A lysine on an exposed helix lies at the centre of this binding site, with tyrosines to one side and charged residues to the other. The target is a bacterial four helix bundle protein, and the binder is a nanobody. All structures and effects on binding described here are computed rather than measured, so they may be mistaken.

Target sequence: MNQQQNPKESDWKQFRKMVPGLRERYLEETIPYIQDVLNDKNRTPTQRFWDTYKKMEKTGRILEDCLDGHSRSKMEMYMSLMFRYGLLKDEDLKHFSEELQDNLQRIRGFWER

Starting nanobody: QVQLVETGGGLVQAGGSLRLSCAASGRTLSTLAIAWFRQAPGTEREFVALILSDGKTNYADSVKGRFVISRDNDKNMAYLQMNSLKSEDTAIYYCGAVDPLPGLRLGYGDDYDYWGQGTQVTVSS

A model of the two together, with the target as the first chain:
Amino acid sequence: MNQQQNPKESDWKQFRKMVPGLRERYLEETIPYIQDVLNDKNRTPTQRFWDTYKKMEKTGRILEDCLDGHSRSKMEMYMSLMFRYGLLKDEDLKHFSEELQDNLQRIRGFWER
Amino acid sequence: QVQLVETGGGLVQAGGSLRLSCAASGRTLSTLAIAWFRQAPGTEREFVALILSDGKTNYADSVKGRFVISRDNDKNMAYLQMNSLKSEDTAIYYCGAVDPLPGLRLGYGDDYDYWGQGTQVTVSS
Repeated sequence: MNQQQNPKESDWKQFRKMVPGLRERYLEETIPYIQDVLNDKNRTPTQRFWDTYKKMEKTGRILEDCLDGHSRSKMEMYMSLMFRYGLLKDEDLKHFSEELQDNLQRIRGFWER
Repeated sequence: QVQLVETGGGLVQAGGSLRLSCAASGRTLSTLAIAWFRQAPGTEREFVALILSDGKTNYADSVKGRFVISRDNDKNMAYLQMNSLKSEDTAIYYCGAVDPLPGLRLGYGDDYDYWGQGTQVTVSS
């Protein structure tokens, strides 16, 4: 039974505060990969256009899965997904309660090894 | 745009070895992440191994220590050396490739854009 309880108010506030920065960090890291495809002289113009479109579409799906539409009751699920995708890092957790940090490390150890 | 062709499959005795090859045409593999997946009858496609453009590798637990993935960018090839084969390794093996992107789940087949048609590996006891 994996029912999540509502998080502490302080952790929920920290999460909401952090999400815009996580989005910008992910996009800043990702845009150079998209630019590389767009500028790749080993591809035809048709390939550059559609391969770039595909990368942007994948980026959009990751943003939707991890960074949009958050509800308080699902906060830990979204944080777990962000770890799986590399959007959330260990340093980011230090601003949350020890209880949340411990719970996420237990879940992460189960899934990521 | 990228065509991948797997070769090297066949029938082999348990404990034996095979080397699979993945040849690419249409575009160089040098910037791509490359992976091998496998599918036995009645099962879903399963991750086997991946190699990134910088040479870093990752393996499914079931094949660690027995399989080695490699790439030769000059020949536009990737390889899977399979040693100590077991009957449960019997499957169609597929080579997949994708342009890297932060956030991709490279253990999942859904994130790979290019696929070969597969090569059969059958391990007899």

Numbering runs sequentially along each chain, without an antibody scheme. The central lysine is target K55. Initially, the nanobody's CDR3 loop makes most of the contacts, while R27 in CDR1 and Q1 in the framework meet the edge of the site. Mutations are always in the binder, and each design is built on and compared with the working design, the best so far.

## Design 1: the CDR3 contact face

L101F, P102I and D111S together have a strongly negative predicted effect. In the starting design, L101 rests against target T30 and K55, and the backbone of D111 hydrogen-bonds to target K58. P102 nestles among target Y26, E29, T30 and Y33, with a backbone hydrogen bond to Y26. The variant has no reliable pose, so its contacts are unknown. Losing the rigid proline ring is a plausible cause, but the other mutations could contribute.

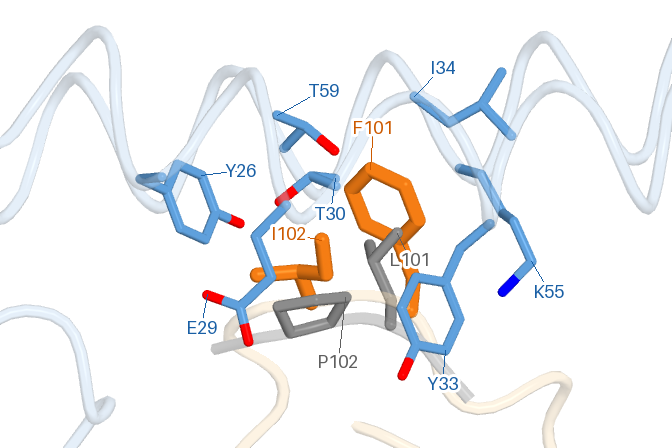
P102I and L101F overlaid on the earlier pose near target Y26, T30, Y33 and K55, with old side chains gray, new ones orange and target residues blue. Dashes in these pictures mark polar contacts in a single prediction; a bond that most other predictions lack is treated as absent in the text.

## Design 2: the base of CDR3

With Y114F, the modelled interface improves. Y114 only grazes target D51, and phenylalanine, lacking the hydroxyl, makes no lasting contact. The gains appear in CDR1, where the G26 backbone hydrogen-bonds to target Q47 and R27 forms a salt bridge with D51. Removing the hydroxyl may give R27 better access to that aspartate. This becomes the working design.

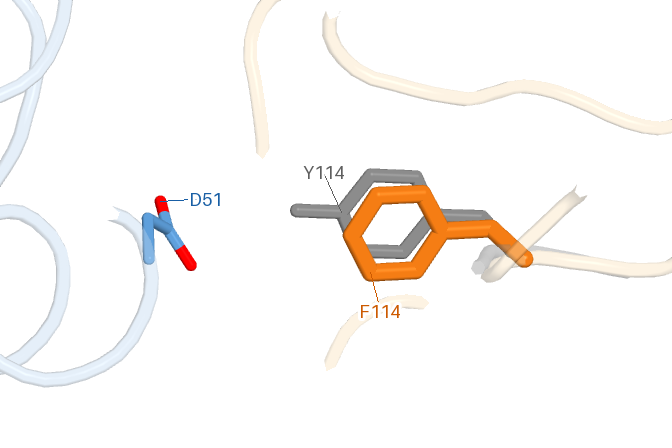
Y114F beside target D51.

## Design 3: lysine and isoleucines

T28I in CDR1, with P102K and L104I in CDR3, ranks far lower. Beforehand, T28 just brushes target N42, and L104 brushes K58 and I62. P102 is much more engaged, and a long, charged lysine seems a poor substitute for a compact ring between tyrosines. No dependable pose emerges to test that reading, and the mutations are dropped.

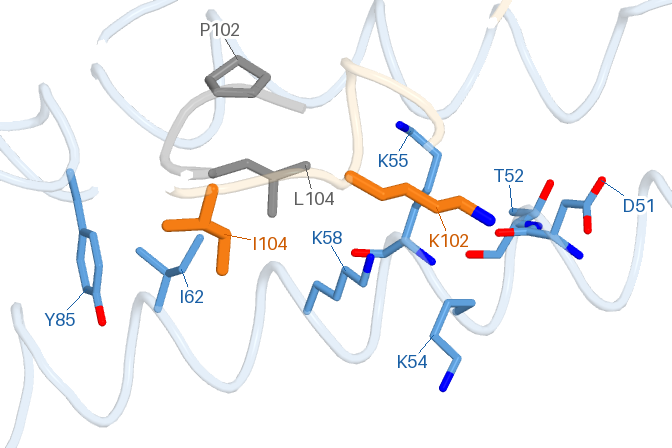
P102K and L104I overlaid on the earlier pose, with target K54, K55, K58, I62 and Y85.

## Design 4: CDR1 and the CDR3 tip

The combination of R27N, P102V and G103F is predicted to be very damaging. Asparagine cannot keep R27's salt bridge to target D51, and valine lacks proline's backbone constraint. G103 forms a backbone-to-backbone hydrogen bond with target Y85, a close approach that may leave no room for phenylalanine. The variant cannot be placed with confidence, and these possible causes cannot be separated.

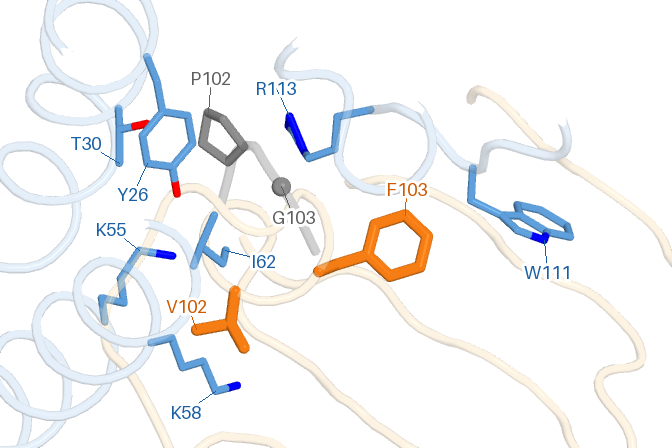
P102V and G103F overlaid on the earlier pose, with target Y26, T30, K58, I62 and W111.

## Design 5: two glycines and the proline

The modelled interface deteriorates sharply with G26Q, P102V and G107L. In the working design, G26 in CDR1 bonds through its backbone to target Q47, while G107 in CDR3 has no stable contact. Replacing glycines restricts the shapes a loop can take, and the proline against target Y26 and Y33 is removed too. Again, no credible pose results.

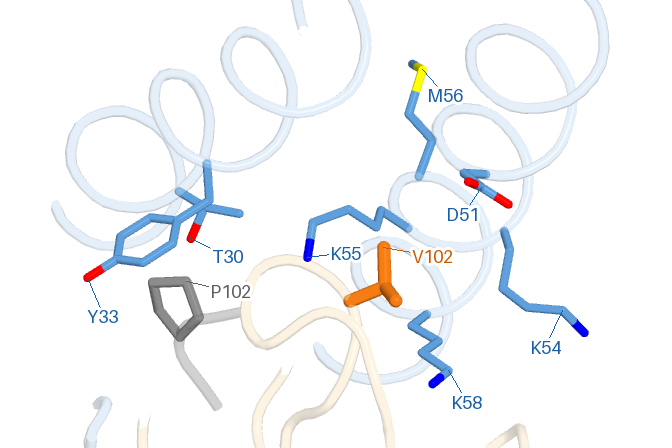
P102V overlaid on the earlier pose, with target T30, Y33, K55 and K58.

## Design 6: a mutation in each CDR

R27F, S53N and G103D are predicted to diminish binding greatly, even with P102 intact. S53 in CDR2 has no regular target contact. Phenylalanine at 27 gives up the charge that pairs with target D51, and aspartate at 103 adds bulk and charge where the backbone meets target Y85. Either might matter, but the pose is too uncertain to tell.

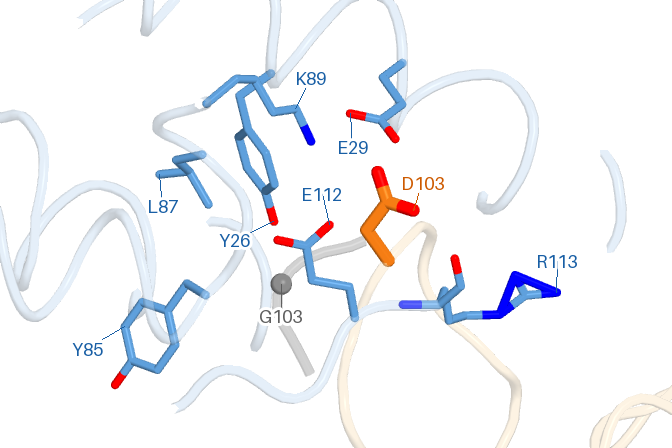
G103D overlaid on the earlier pose, with target Y26, E29, Y85 and E112.

## Design 7: CDR2 and the proline

For L50M, N58D and P102L, the predicted effect is strongly negative. Binder L50 and N58, both in CDR2, make no persistent contact, so P102 is the only interface residue changed. No reliable pose is found. This points more directly to the proline's fit against target Y26 and Y33, although the CDR2 mutations could disturb the nanobody itself.

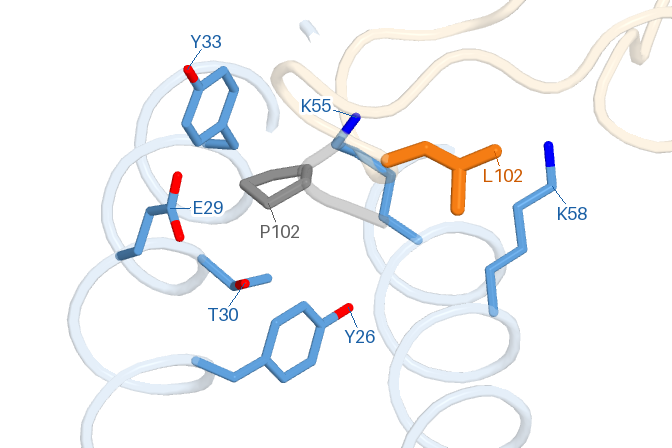
P102L overlaid on the earlier pose, with target Y26, E29, T30 and Y33.

## Design 8: three leucines

L29F and L32Y in CDR1, with L101Q in CDR3, are predicted to be advantageous. L101 offers only nonpolar contact with target T30, K55 and K58. Q101 still lies against the lysines, trades T30 for Y33, and hydrogen-bonds to T59 and the K55 backbone. Glutamine appears to suit a spot that mixes lysine hydrocarbon with polar groups.

Y32 adds a hydrogen bond to target R43 where leucine had no steady contact, while position 29 stays unengaged. Elsewhere, L104 settles against target K58, and D99 moves away from V37 and the like-charged D51. No mutation can take sole credit, and all three enter the working design.

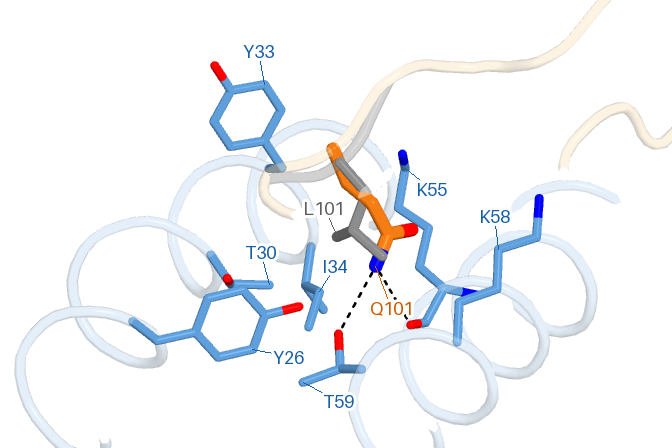
L101Q among target T30, Y33, K55, K58 and T59.

## Design 9: arginine 105

R105N in CDR3 is predicted to be tolerated, with essentially no change in rank. R105 leans on target Y85 but brings its positive charge near R84. Asparagine only skims R84, and L104 loses its packing on K58. Reduced repulsion and lost packing may cancel out. The working design stays as it is.

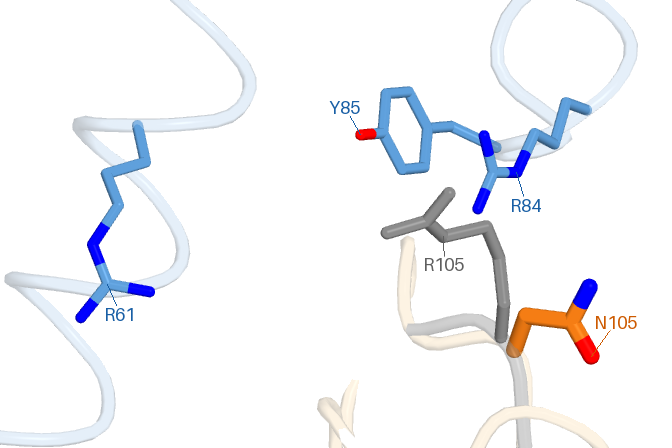
R105N near target R61, R84 and Y85.

## Design 10: phenylalanines in CDR3

Q101F, L104F and R105G rank much lower, with no trustworthy pose. Phenylalanine cannot make Q101's side-chain hydrogen bonds to target T59 and K55. Position 104 grows bulkier beside target K58, and glycine at 105 removes the side chain lying on Y85. Lost polar contacts and altered loop shape are both possible explanations.

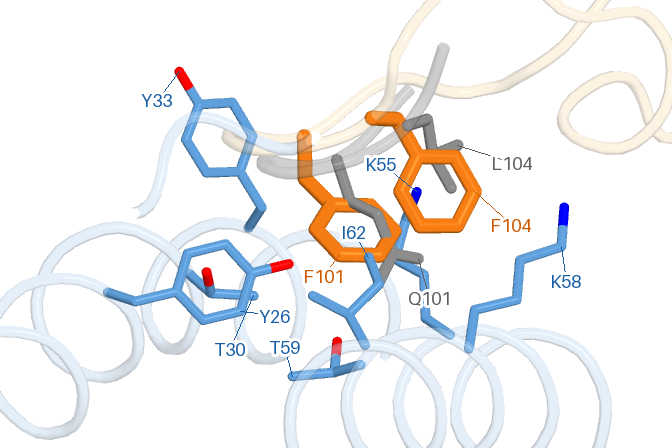
Q101F and L104F, with target Y33, K55, K58, T59 and I62.

## Design 11: along CDR3

R105N, G107R and F114Y together are predicted to boost binding. The mutated residues themselves touch little: N105 grazes target R84 and W111, R107 has no steady contact, and the restored Y114 brushes K54. Around them, binder D111 gains a salt bridge with target R84, Y108 hydrogen-bonds to the W111 backbone, and T31 bonds to R43. Y32 loses its bond to R43, R27 leaves Q47, and L104 eases off K58.

R105N alone was neutral, so the gain seems to need at least one of the other mutations, perhaps through a reshaped loop. This becomes the working design.

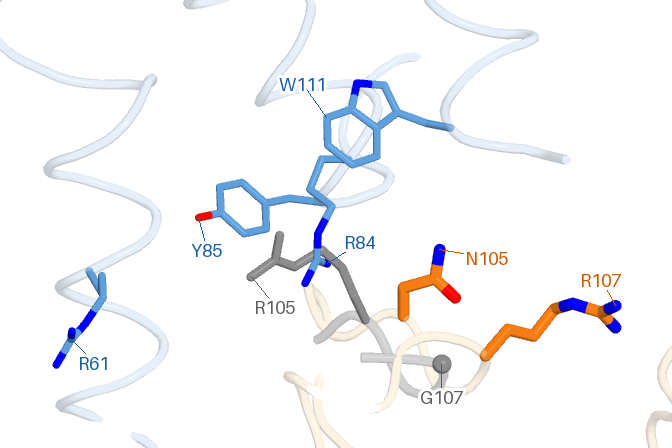
R105N and G107R, with target R61, R84, Y85 and W111.

## Design 12: aspartate 54

D54N leaves the modelled interface about the same. Neither residue at this CDR2 position makes a stable target contact, which probably explains why removing the charge matters little. The mutation is not kept.

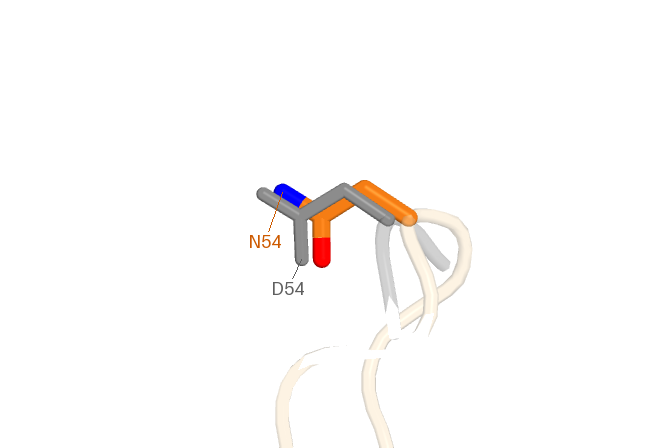
D54N, with no target residue close enough to be drawn.

## Design 13: positions 27, 99 and 100

R27S, D99Q and P100V are predicted to be highly damaging. S27 loses the salt bridge to target D51. D99 pairs with the charges of target R43 and K55, whereas neutral Q99 manages only a hydrogen bond to R43 and packing on K55. V100 preserves the proline's backbone bond to K55. The lost charge pairs are the likeliest cause, and new contacts from L104 and D111 to target K58 do not compensate.

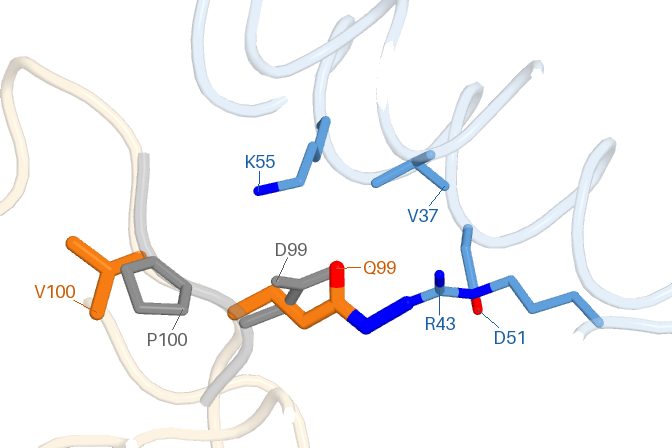
D99Q and P100V, with target V37, R43, D51 and K55.

## Design 14: asparagine 105

N105S ranks lower. Serine still grazes target R84 but no longer reaches W111. The larger changes are indirect: the D111–R84 salt bridge and the Y108–W111 and T31–R43 hydrogen bonds, all gained in design 11, disappear, while binder D111 gains a backbone bond to target K58. In this version of the loop, asparagine may help position its neighbours, so it stays.

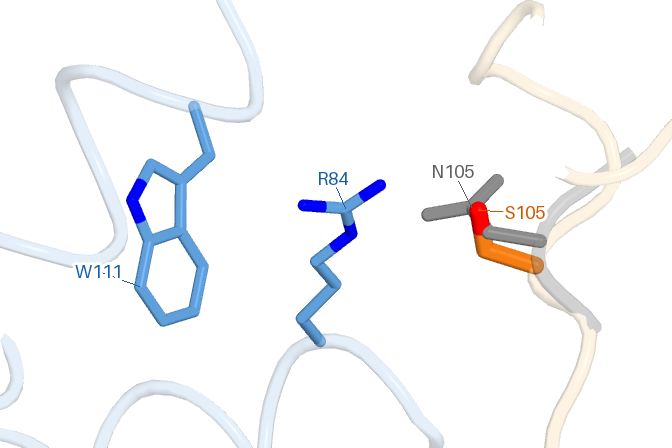
N105S beside target R84 and W111.

## Design 15: the rim of the interface

With T31S in CDR1 and L104F and D110E in CDR3, the modelled interface deteriorates severely. S31 loses threonine's hydrogen bond to target R43. Yet F104 rests more fully on target K58 than leucine does, and the longer E110 forms a salt bridge with R84, which aspartate hardly reaches. These contacts do not explain so large a drop, and the design is set aside.

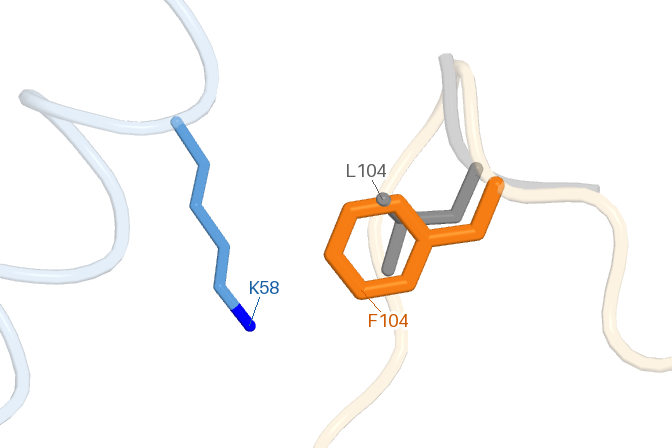
L104F beside target K58.

## Design 16: less polar side chains

The predicted effect of R27A, Q101M and D113W is negative. A27 touches target Q47 but cannot pair with D51. M101 fits against target Y33, K55, K58 and T59 without glutamine's hydrogen bonds. W113 lies on D51, K54 and K55, giving up aspartate's salt bridges to K54 and K58.

Binder Y32 gains hydrogen bonds to target Q47 and D51, but D99 nears the like-charged D51 and loses its backbone bond to K55. P102 also loses packing on Y26, as does Y108 on R84. Nonpolar bulk appears to be a poor exchange for polar pairing here.

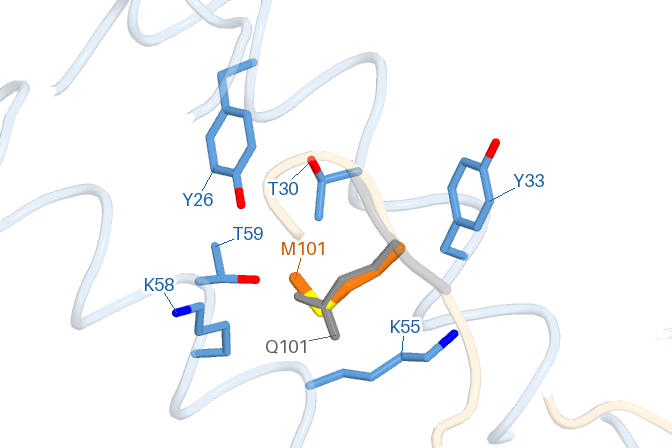
Q101M among target Y33, K55, K58 and T59.

## The resulting nanobody

Design 11 is the best overall. It ranks far higher than the start and has a confidently predicted interface. It carries L29F, L32Y, L101Q, R105N and G107R, with position 114 back to tyrosine.

Final sequence: QVQLVETGGGLVQAGGSLRLSCAASGRTFSTYAIAWFRQAPGTEREFVALILSDGKTNYADSVKGRFVISRDNDKNMAYLQMNSLKSEDTAIYYCGAVDPQPGLNLRYGDDYDYWGQGTQVTVSS

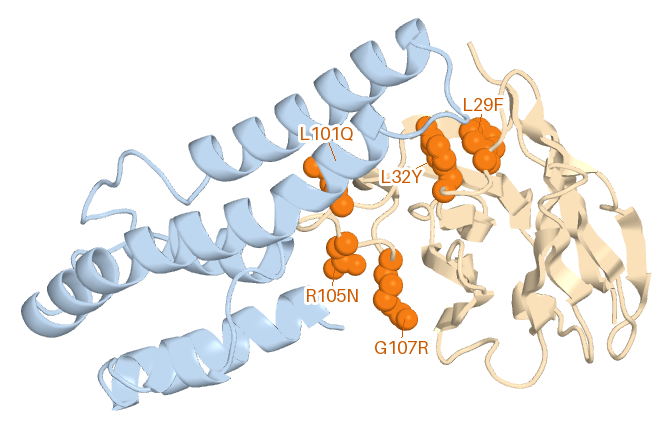
The whole final complex, with the target pale blue, the binder pale orange and side chains that differ from the start as orange spheres.

## What this target wants

The predictions favor a CDR3 that answers the target's positive charges with acidic side chains: D99 for R43 and K55, D113 for K54 and K58, and D111 for R84. Binder Q101 combines packing along the lysines with hydrogen bonds to T59 and the K55 backbone. In CDR1, R27 pairs with target D51 and T31 bonds to R43.

They also favor proline at 102, against target Y26, E29, T30 and Y33. Every design replacing it loses a reliable pose, as does every design replacing G103, though none tests either position alone. At the other edge, aromatic Y108 meets target R84 and W111, apparently helped by asparagine at 105, which is preferred to serine.

The models discourage neutralizing the paired charges, trading polar contacts for hydrophobic bulk, and adding large side chains at the CDR3 tip. Most of that evidence comes from combined mutations, so it supports the overall pattern more firmly than any single substitution.